The binder covers a surface of a DUF493 domain-containing protein from a Bdellovibrionales bacterium that spans helices, strands, a basic loop and the hydrophobic C-terminal tail.

Target sequence: MSEEDSANIERLKALLESNHDFPTKYMFKFIVPQTKEREVKNIFPYENVRMNFSKRGKYISITVELLMESSEAVLEVYKAAQSIEGLIAL

Starting nanobody (VHH): QVQLQESGGGLVQPGGSLRLSCAASGSISSLEAIGWYRQVPGKERELVATINRYGIENFADSARGRFTISRGNAKNTVYLQMNNLKPEDTAVYYCWSVGSFDPDDITWGQGTQVTVSS

Predicted complex (target, then binder):
Amino acid sequence: MSEEDSANIERLKALLESNHDFPTKYMFKFIVPQTKEREVKNIFPYENVRMNFSKRGKYISITVELLMESSEAVLEVYKAAQSIEGLIAL
Amino acid sequence: QVQLQESGGGLVQPGGSLRLSCAASGSISSLEAIGWYRQVPGKERELVATINRYGIENFADSARGRFTISRGNAKNTVYLQMNNLKPEDTAVYYCWSVGSFDPDDITWGQGTQVTVSS
Repeated sequence: MSEEDSANIERLKALLESNHDFPTKYMFKFIVPQTKEREVKNIFPYENVRMNFSKRGKYISITVELLMESSEAVLEVYKAAQSIEGLIAL
Repeated sequence: QVQLQESGGGLVQPGGSLRLSCAASGSISSLEAIGWYRQVPGKERELVATINRYGIENFADSARGRFTISRGNAKNTVYLQMNNLKPEDTAVYYCWSVGSFDPDDITWGQGTQVTVSS
């Protein structure tokens, strides 16, 4: 893990903690290429994943609300999501 | 309604740096993410970098490690710092935002030309 990555993680952790009291319900929102639907479901194998398809069919918007125990748990979700090429975290 | 205004494009030599700015105005309290796409003539627009309301960043593989994205103090401006520029980075760079969780609810700026040429 690079020094830049460590500083980014600490900044994100501080932002999460300043905006939330954990444990809390946390809403993840993503936009992904349509071809990446299965990869997103692998991260979120829960029934509460909501998907909306774009009118032109190129992108999917993803909403999932989870009870998150800590800011670290939220960061691990974002870390896993960033492995998906073309994903935009909202 | 959100409006986006880009600035900072121009001509730069290979290996050089350029900083793009995007100022968002209007109903910005509902912005979920803001960032940059680029378009080479004859190709579709492609992701460069985005940052969401919590500061989570996403980069295209071609930008990762060379470009950084940041928000201004007032959170209504986003910057793209582009380092070690290459001729293949030549494109029109568009500021981009989404204000709702509908992928069709996207706002685009007018674009700013970046040209990397010796």

Numbering is sequential along each chain and follows no antibody scheme. All structures and effects on binding are computed, and should be read as plausible estimates rather than measurements.

In the starting design, CDR2 lies against target L12, Y78 and the tail from L87 to L90, while CDR3 reaches across K29 and I31 to the loop at S54 and K55. This design is the first reference, and each mutant is built on and compared with the best design so far.

The mutant with D to N at position 104, in CDR3, is annotated as affinity-preserving in the prediction. Like the aspartate, the asparagine rests against target S54 and K55 and hydrogen bonds to the K55 backbone, which suggests that these contacts need no negative charge. Elsewhere, binder I106 reaches target Y59 and binder E32 loses its salt bridge with target K29. The reference is unchanged.

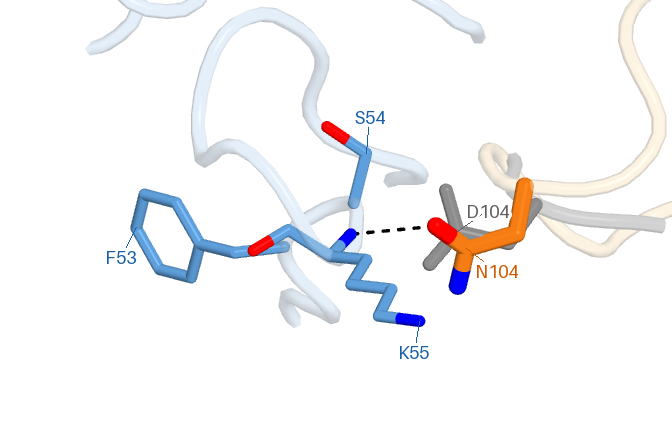
D to N at position 104 beside target F53, S54 and K55, with the old side chain in gray, the new one in orange and target residues in blue. Throughout, dashed lines are the polar contacts of just the one model drawn; the text goes by what most predictions agree on, which may be fewer bonds.

Our model estimates that I to E at position 106, also in CDR3, greatly boosts binding. The isoleucine has no lasting contact with the target, whereas the glutamate lies against target Y59 and hydrogen bonds to it. A carboxylate probably suits this spot, where a tyrosine adjoins the basic loop. The gain comes even though binder E32 loses hold of target K29 and L90. This mutant becomes the reference.

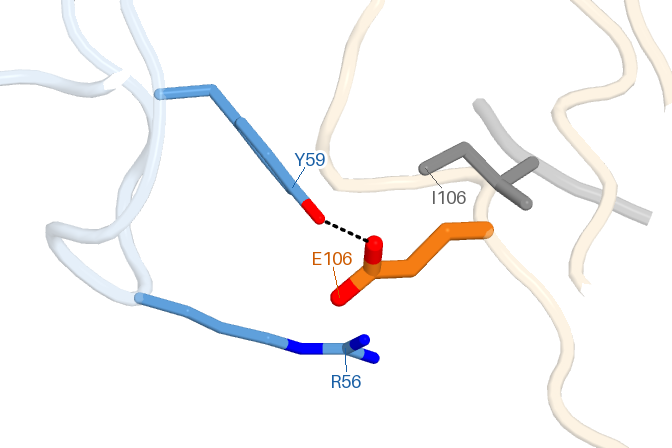
I to E at position 106, with target R56 and Y59.

The mutant with D to L at position 104 brings no predicted gain and no loss. Leucine cannot reproduce the aspartate's hydrogen bonds to the backbone of target K55 and R56, and settles against target I31 and Y59 instead. This hydrophobic contact, along with the return of the salt bridge between binder E32 and target K29, may offset what is lost. The reference stays.

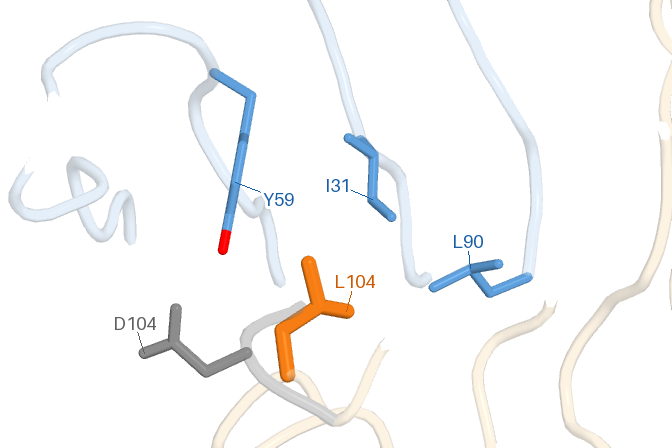
D to L at position 104, with target I31, Y59 and L90 and the old binder superposed on the new pose.

The pairing of E to P at position 32, in CDR1, with Y to R at position 54, in CDR2, is predicted to be highly favorable for binding. Position 32 only grazes target L90 with either side chain. In the reference, binder Y54 merely brushes target L15, but the arginine lies along target Y26 and hydrogen bonds to Y26, Y78 and the backbone of M27 and L90. Binder N58 and the backbone of F59 also gain hydrogen bonds to target Q82. The arginine's reach and multiple donors offer a plausible explanation, although the proline's share cannot be separated. Both mutations enter the reference.

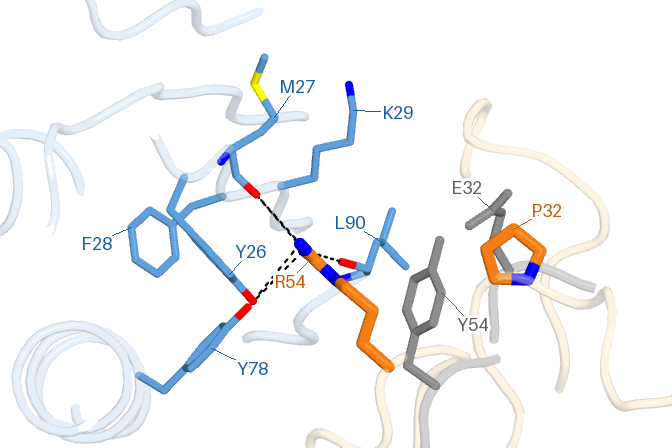
Y to R at position 54 and E to P at position 32, with target Y26, M27, F28, K29, Y78 and L90.

In comparison to the reference, the binder carrying D to E at position 104 and E to F at position 106 shows a large loss of predicted affinity. The longer acid at 104 keeps most of the loop contacts but drops the hydrogen bond to the target K55 backbone. Binder E106 by now forms a salt bridge with target K58 as well as its hydrogen bond to Y59, and phenylalanine keeps only the packing against Y59. Losing these polar bonds is a likely cost, though the mutations are not tested separately. Neither is kept.

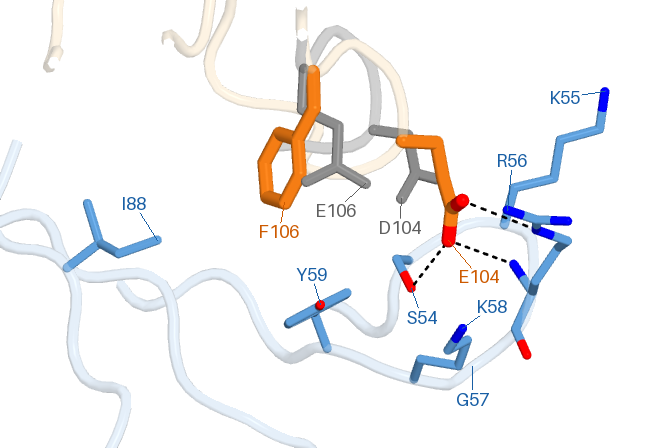
D to E at position 104 and E to F at position 106, with target S54, K55, R56, K58 and Y59.

The mutant combining N to Q at position 58, in CDR2, and D to G at position 102, in CDR3, is annotated as affinity-lowering by the model. Binder N58 fits against target L87 and I88 and hydrogen bonds to Q82 and the A89 backbone. Glutamine touches Q82 and A89 but makes neither bond, perhaps because its extra methylene misplaces the amide. Position 102 gives up only a faint contact with target K55, though glycine might also loosen CDR3. The reference stands.

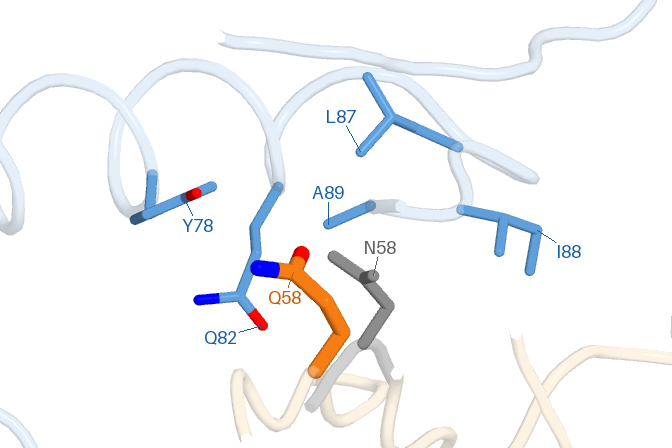
N to Q at position 58, with target Y78, Q82, L87, I88 and A89.

Our model estimates that P to L at position 32 diminishes binding. Both residues just skim target L90, so the local contacts do not explain the result. Farther away, binder R54 no longer rests on target Y26, and binder N58 and F59 lose their hydrogen bonds to target Q82, hinting at an indirect effect on how CDR2 sits. Proline is retained.

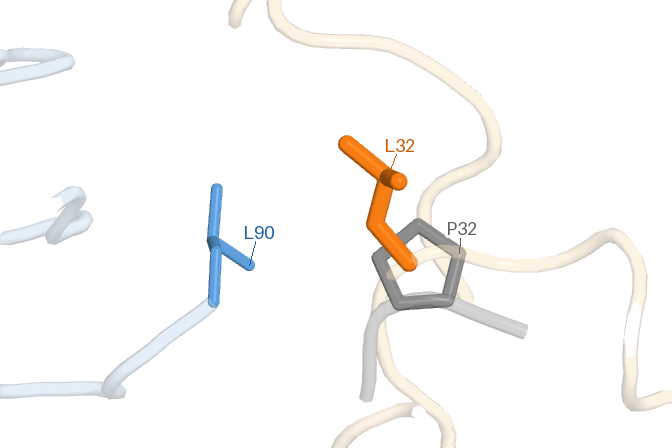
P to L at position 32, with target L90.

The mutant with P to G at position 103 and E to Y at position 106 is one to drop, as it is expected to bind the target worse. Binder P103 nestles against target I31, S54 and Y59, whereas glycine makes no stable contact and presumably leaves the loop more flexible. Tyrosine at 106 still meets target Y59, but without the hydrogen bond or the salt bridge to K58. Either change could account for the decline.

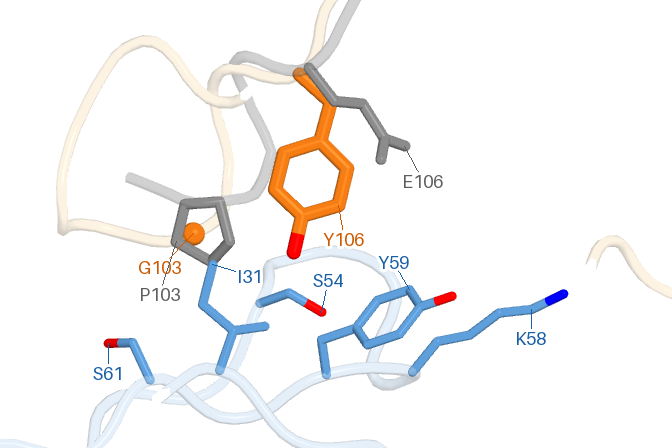
P to G at position 103 and E to Y at position 106, with target I31, S54, K58, Y59 and S61.

Together, N to E at position 52, in CDR2, and D to W at position 105, in CDR3, are predicted to be strongly unfavorable for binding. The model cannot place this mutant reliably, so only the old contacts can be read. Binder D105 is peripheral, near target K55, while N52 lies against target A89 and L90 and hydrogen bonds to the backbone of both. Glutamate lacks the amide donor and could be repelled by the target's terminal carboxylate, but the bulky tryptophan may also contribute. Both are discarded.

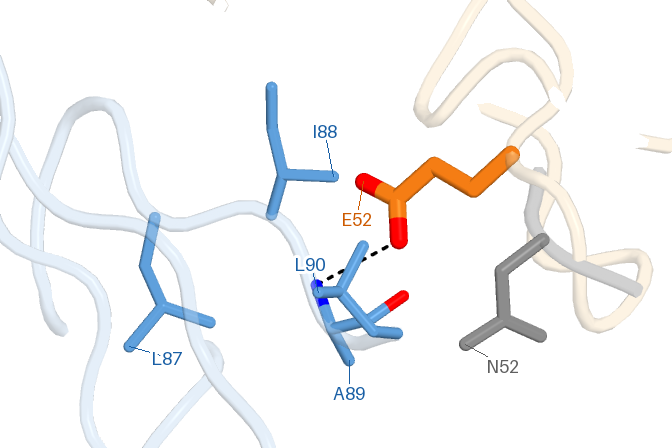
N to E at position 52, with target L87, I88, A89 and L90.

Relative to the reference, the binder carrying E to N at position 57, in CDR2, and D to Y at position 102 shows a steep fall in computed affinity. Binder E57 forms a salt bridge with target R11, while the neutral asparagine only brushes Q82. Tyrosine at 102 gains packing against target I31, S61 and L90, but CDR2 loses contacts with target Q82, L87 and A89. The added aromatic surface seems not to repay these losses, and the reference stays.

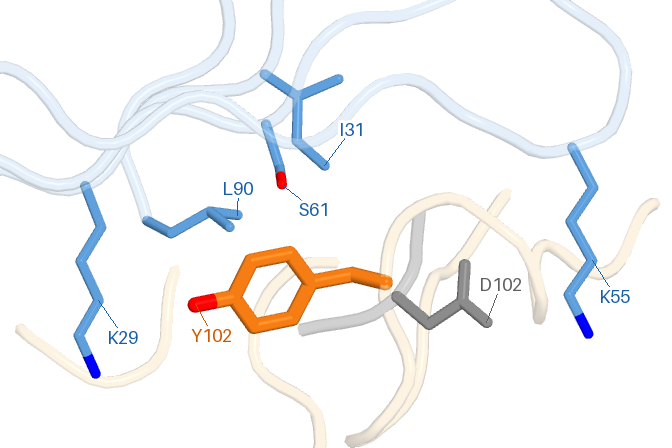
D to Y at position 102, with target K29, I31, K55, S61 and L90.

The mutant with D to W at position 102 and D to E at position 105 is annotated as strongly affinity-lowering in the prediction. Both aspartates lightly touch target K55. The tryptophan turns to target I31 and S61, the glutamate finds no regular partner, and binder N58 and F59 lose their hydrogen bonds to target Q82. Every replacement of D102 so far accompanies a decline, so its charge or its effect on loop shape may matter, but none is tested alone. Both aspartates remain.

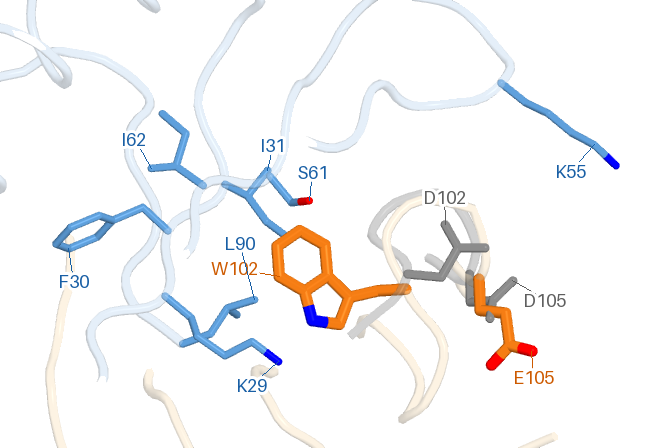
D to W at position 102 and D to E at position 105, with target K29, F30, I31, K55, S61, I62 and L90.

Our model estimates that P to Y at position 32 with G to R at position 55, in CDR2, leaves binding essentially unchanged. Tyrosine makes no more of target L90 than proline does. At position 55, a backbone hydrogen bond to target R11 gives way to side-chain packing on L15. This may be an even trade, or the two mutations may cancel. The reference is kept.

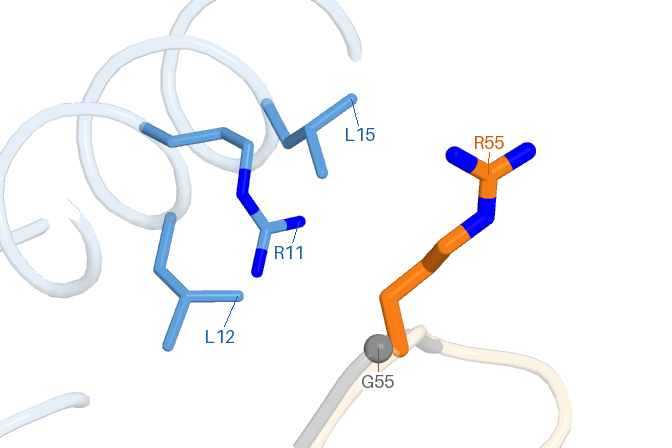
G to R at position 55, with target R11, L12 and L15.

The mutant with N to I at position 52 and R to Y at position 54 is set aside, being predicted to bind the target far worse. No trustworthy bound arrangement emerges. Isoleucine cannot make the asparagine's hydrogen bonds to the target A89 and L90 backbone, and tyrosine is unlikely to replace the arginine's network around target Y26 and Y78. Earlier designs dock with Y54, and both mutants lacking N52 fail to dock convincingly, which points toward position 52 without isolating it.

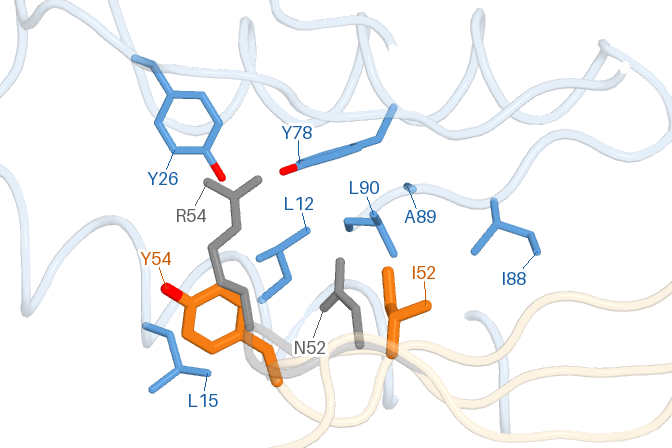
R to Y at position 54 and N to I at position 52, with target L12, L15, Y26, Y78, I88, A89 and L90.

The combination of R to M at position 54 and I to V at position 56, both in CDR2, is predicted to be favorable for binding. Methionine gives up the arginine's hydrogen bonds and lies against target L15, L16 and Y78, while its backbone bonds to R11. Valine keeps the isoleucine's contacts with target L12, Y78 and A89. A flexible nonpolar chain probably suits these helical leucines and costs less to bury than a charge, though the smaller valine may help too. Binder N52 loses its bond to the target A89 backbone. This mutant becomes the reference.

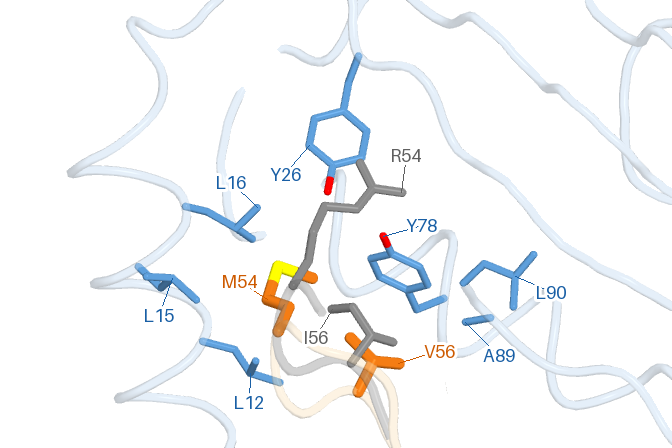
R to M at position 54 and I to V at position 56, with target L12, L15, L16, Y26, Y78, A89 and L90.

Compared with the reference, the binder carrying G to P at position 55 and D to N at position 104 shows a large loss of modelled affinity. Binder G55 sits near target N8, R11 and L12, whereas proline only skims L12, and neighboring M54 slips off target L15. Asparagine at 104 loses the hydrogen bonds to target S54 and the R56 backbone. Because that mutation is neutral in the starting design, distortion of CDR2 by proline is the likelier cause, although the background now differs. Neither is carried forward.

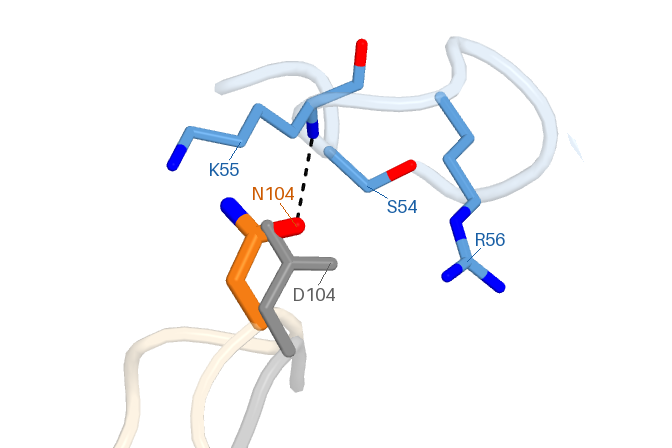
D to N at position 104, with target S54, K55 and R56.

The mutant with T to K at position 50 and F to Y at position 59, both in CDR2, is annotated as sharply affinity-lowering by the model. Binder T50 rests on target I88, whereas lysine hydrogen bonds to the L87 backbone. Position 59 swaps its backbone bond to target Q82 for contacts with E4. The whole binder shifts, and framework Y37 and L47 come away from target I88. A long charged side chain probably fits poorly against that isoleucine, though the tyrosine's role is unresolved. The reference is unchanged.

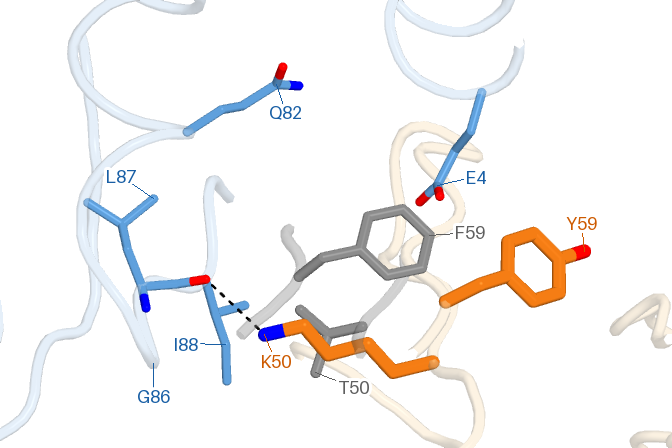
T to K at position 50 and F to Y at position 59, with target E4, Q82, G86, L87 and I88.

The best design is therefore the last reference, which differs from the start by E to P at position 32, Y to M at position 54, I to V at position 56 and I to E at position 106. It is predicted to bind far better than the start, with a confidently modelled interface.

Final sequence: QVQLQESGGGLVQPGGSLRLSCAASGSISSLPAIGWYRQVPGKERELVATINRMGVENFADSARGRFTISRGNAKNTVYLQMNNLKPEDTAVYYCWSVGSFDPDDETWGQGTQVTVSS

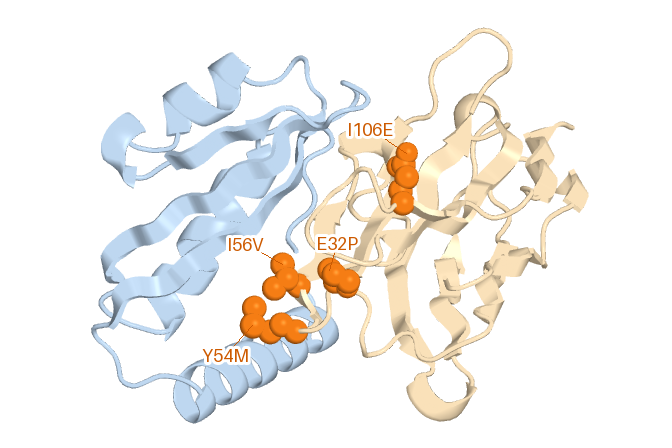
The final complex, with the target in pale blue, the binder in pale orange and side chains that differ from the start as orange spheres.

The predictions favor a binder that holds the target's tail with both packing and backbone hydrogen bonds. Binder Y37, L47, T50 and W96 surround target I88, F101 covers L90, and the short amides of N52 and N58 bond to the tail backbone, with N58 also reaching Q82. Against the helices, the favored pair is nonpolar, M54 and V56, although arginine at 54 also features in a large predicted gain. At the basic loop, the clearest preference is for glutamate at binder 106, facing target K58 and Y59, with P103 packed on target I31 nearby. Position 104 tolerates asparagine or leucine in early designs, and proline is preferred to leucine at 32.

On evidence from paired mutations, the predictions argue against replacing binder N52, N58, E57, D102 or P103, and against lysine at 50, proline at 55 or an aromatic residue at 106. Added hydrophobic contact is not expected to help when it comes at the cost of the polar bonds that position the loops.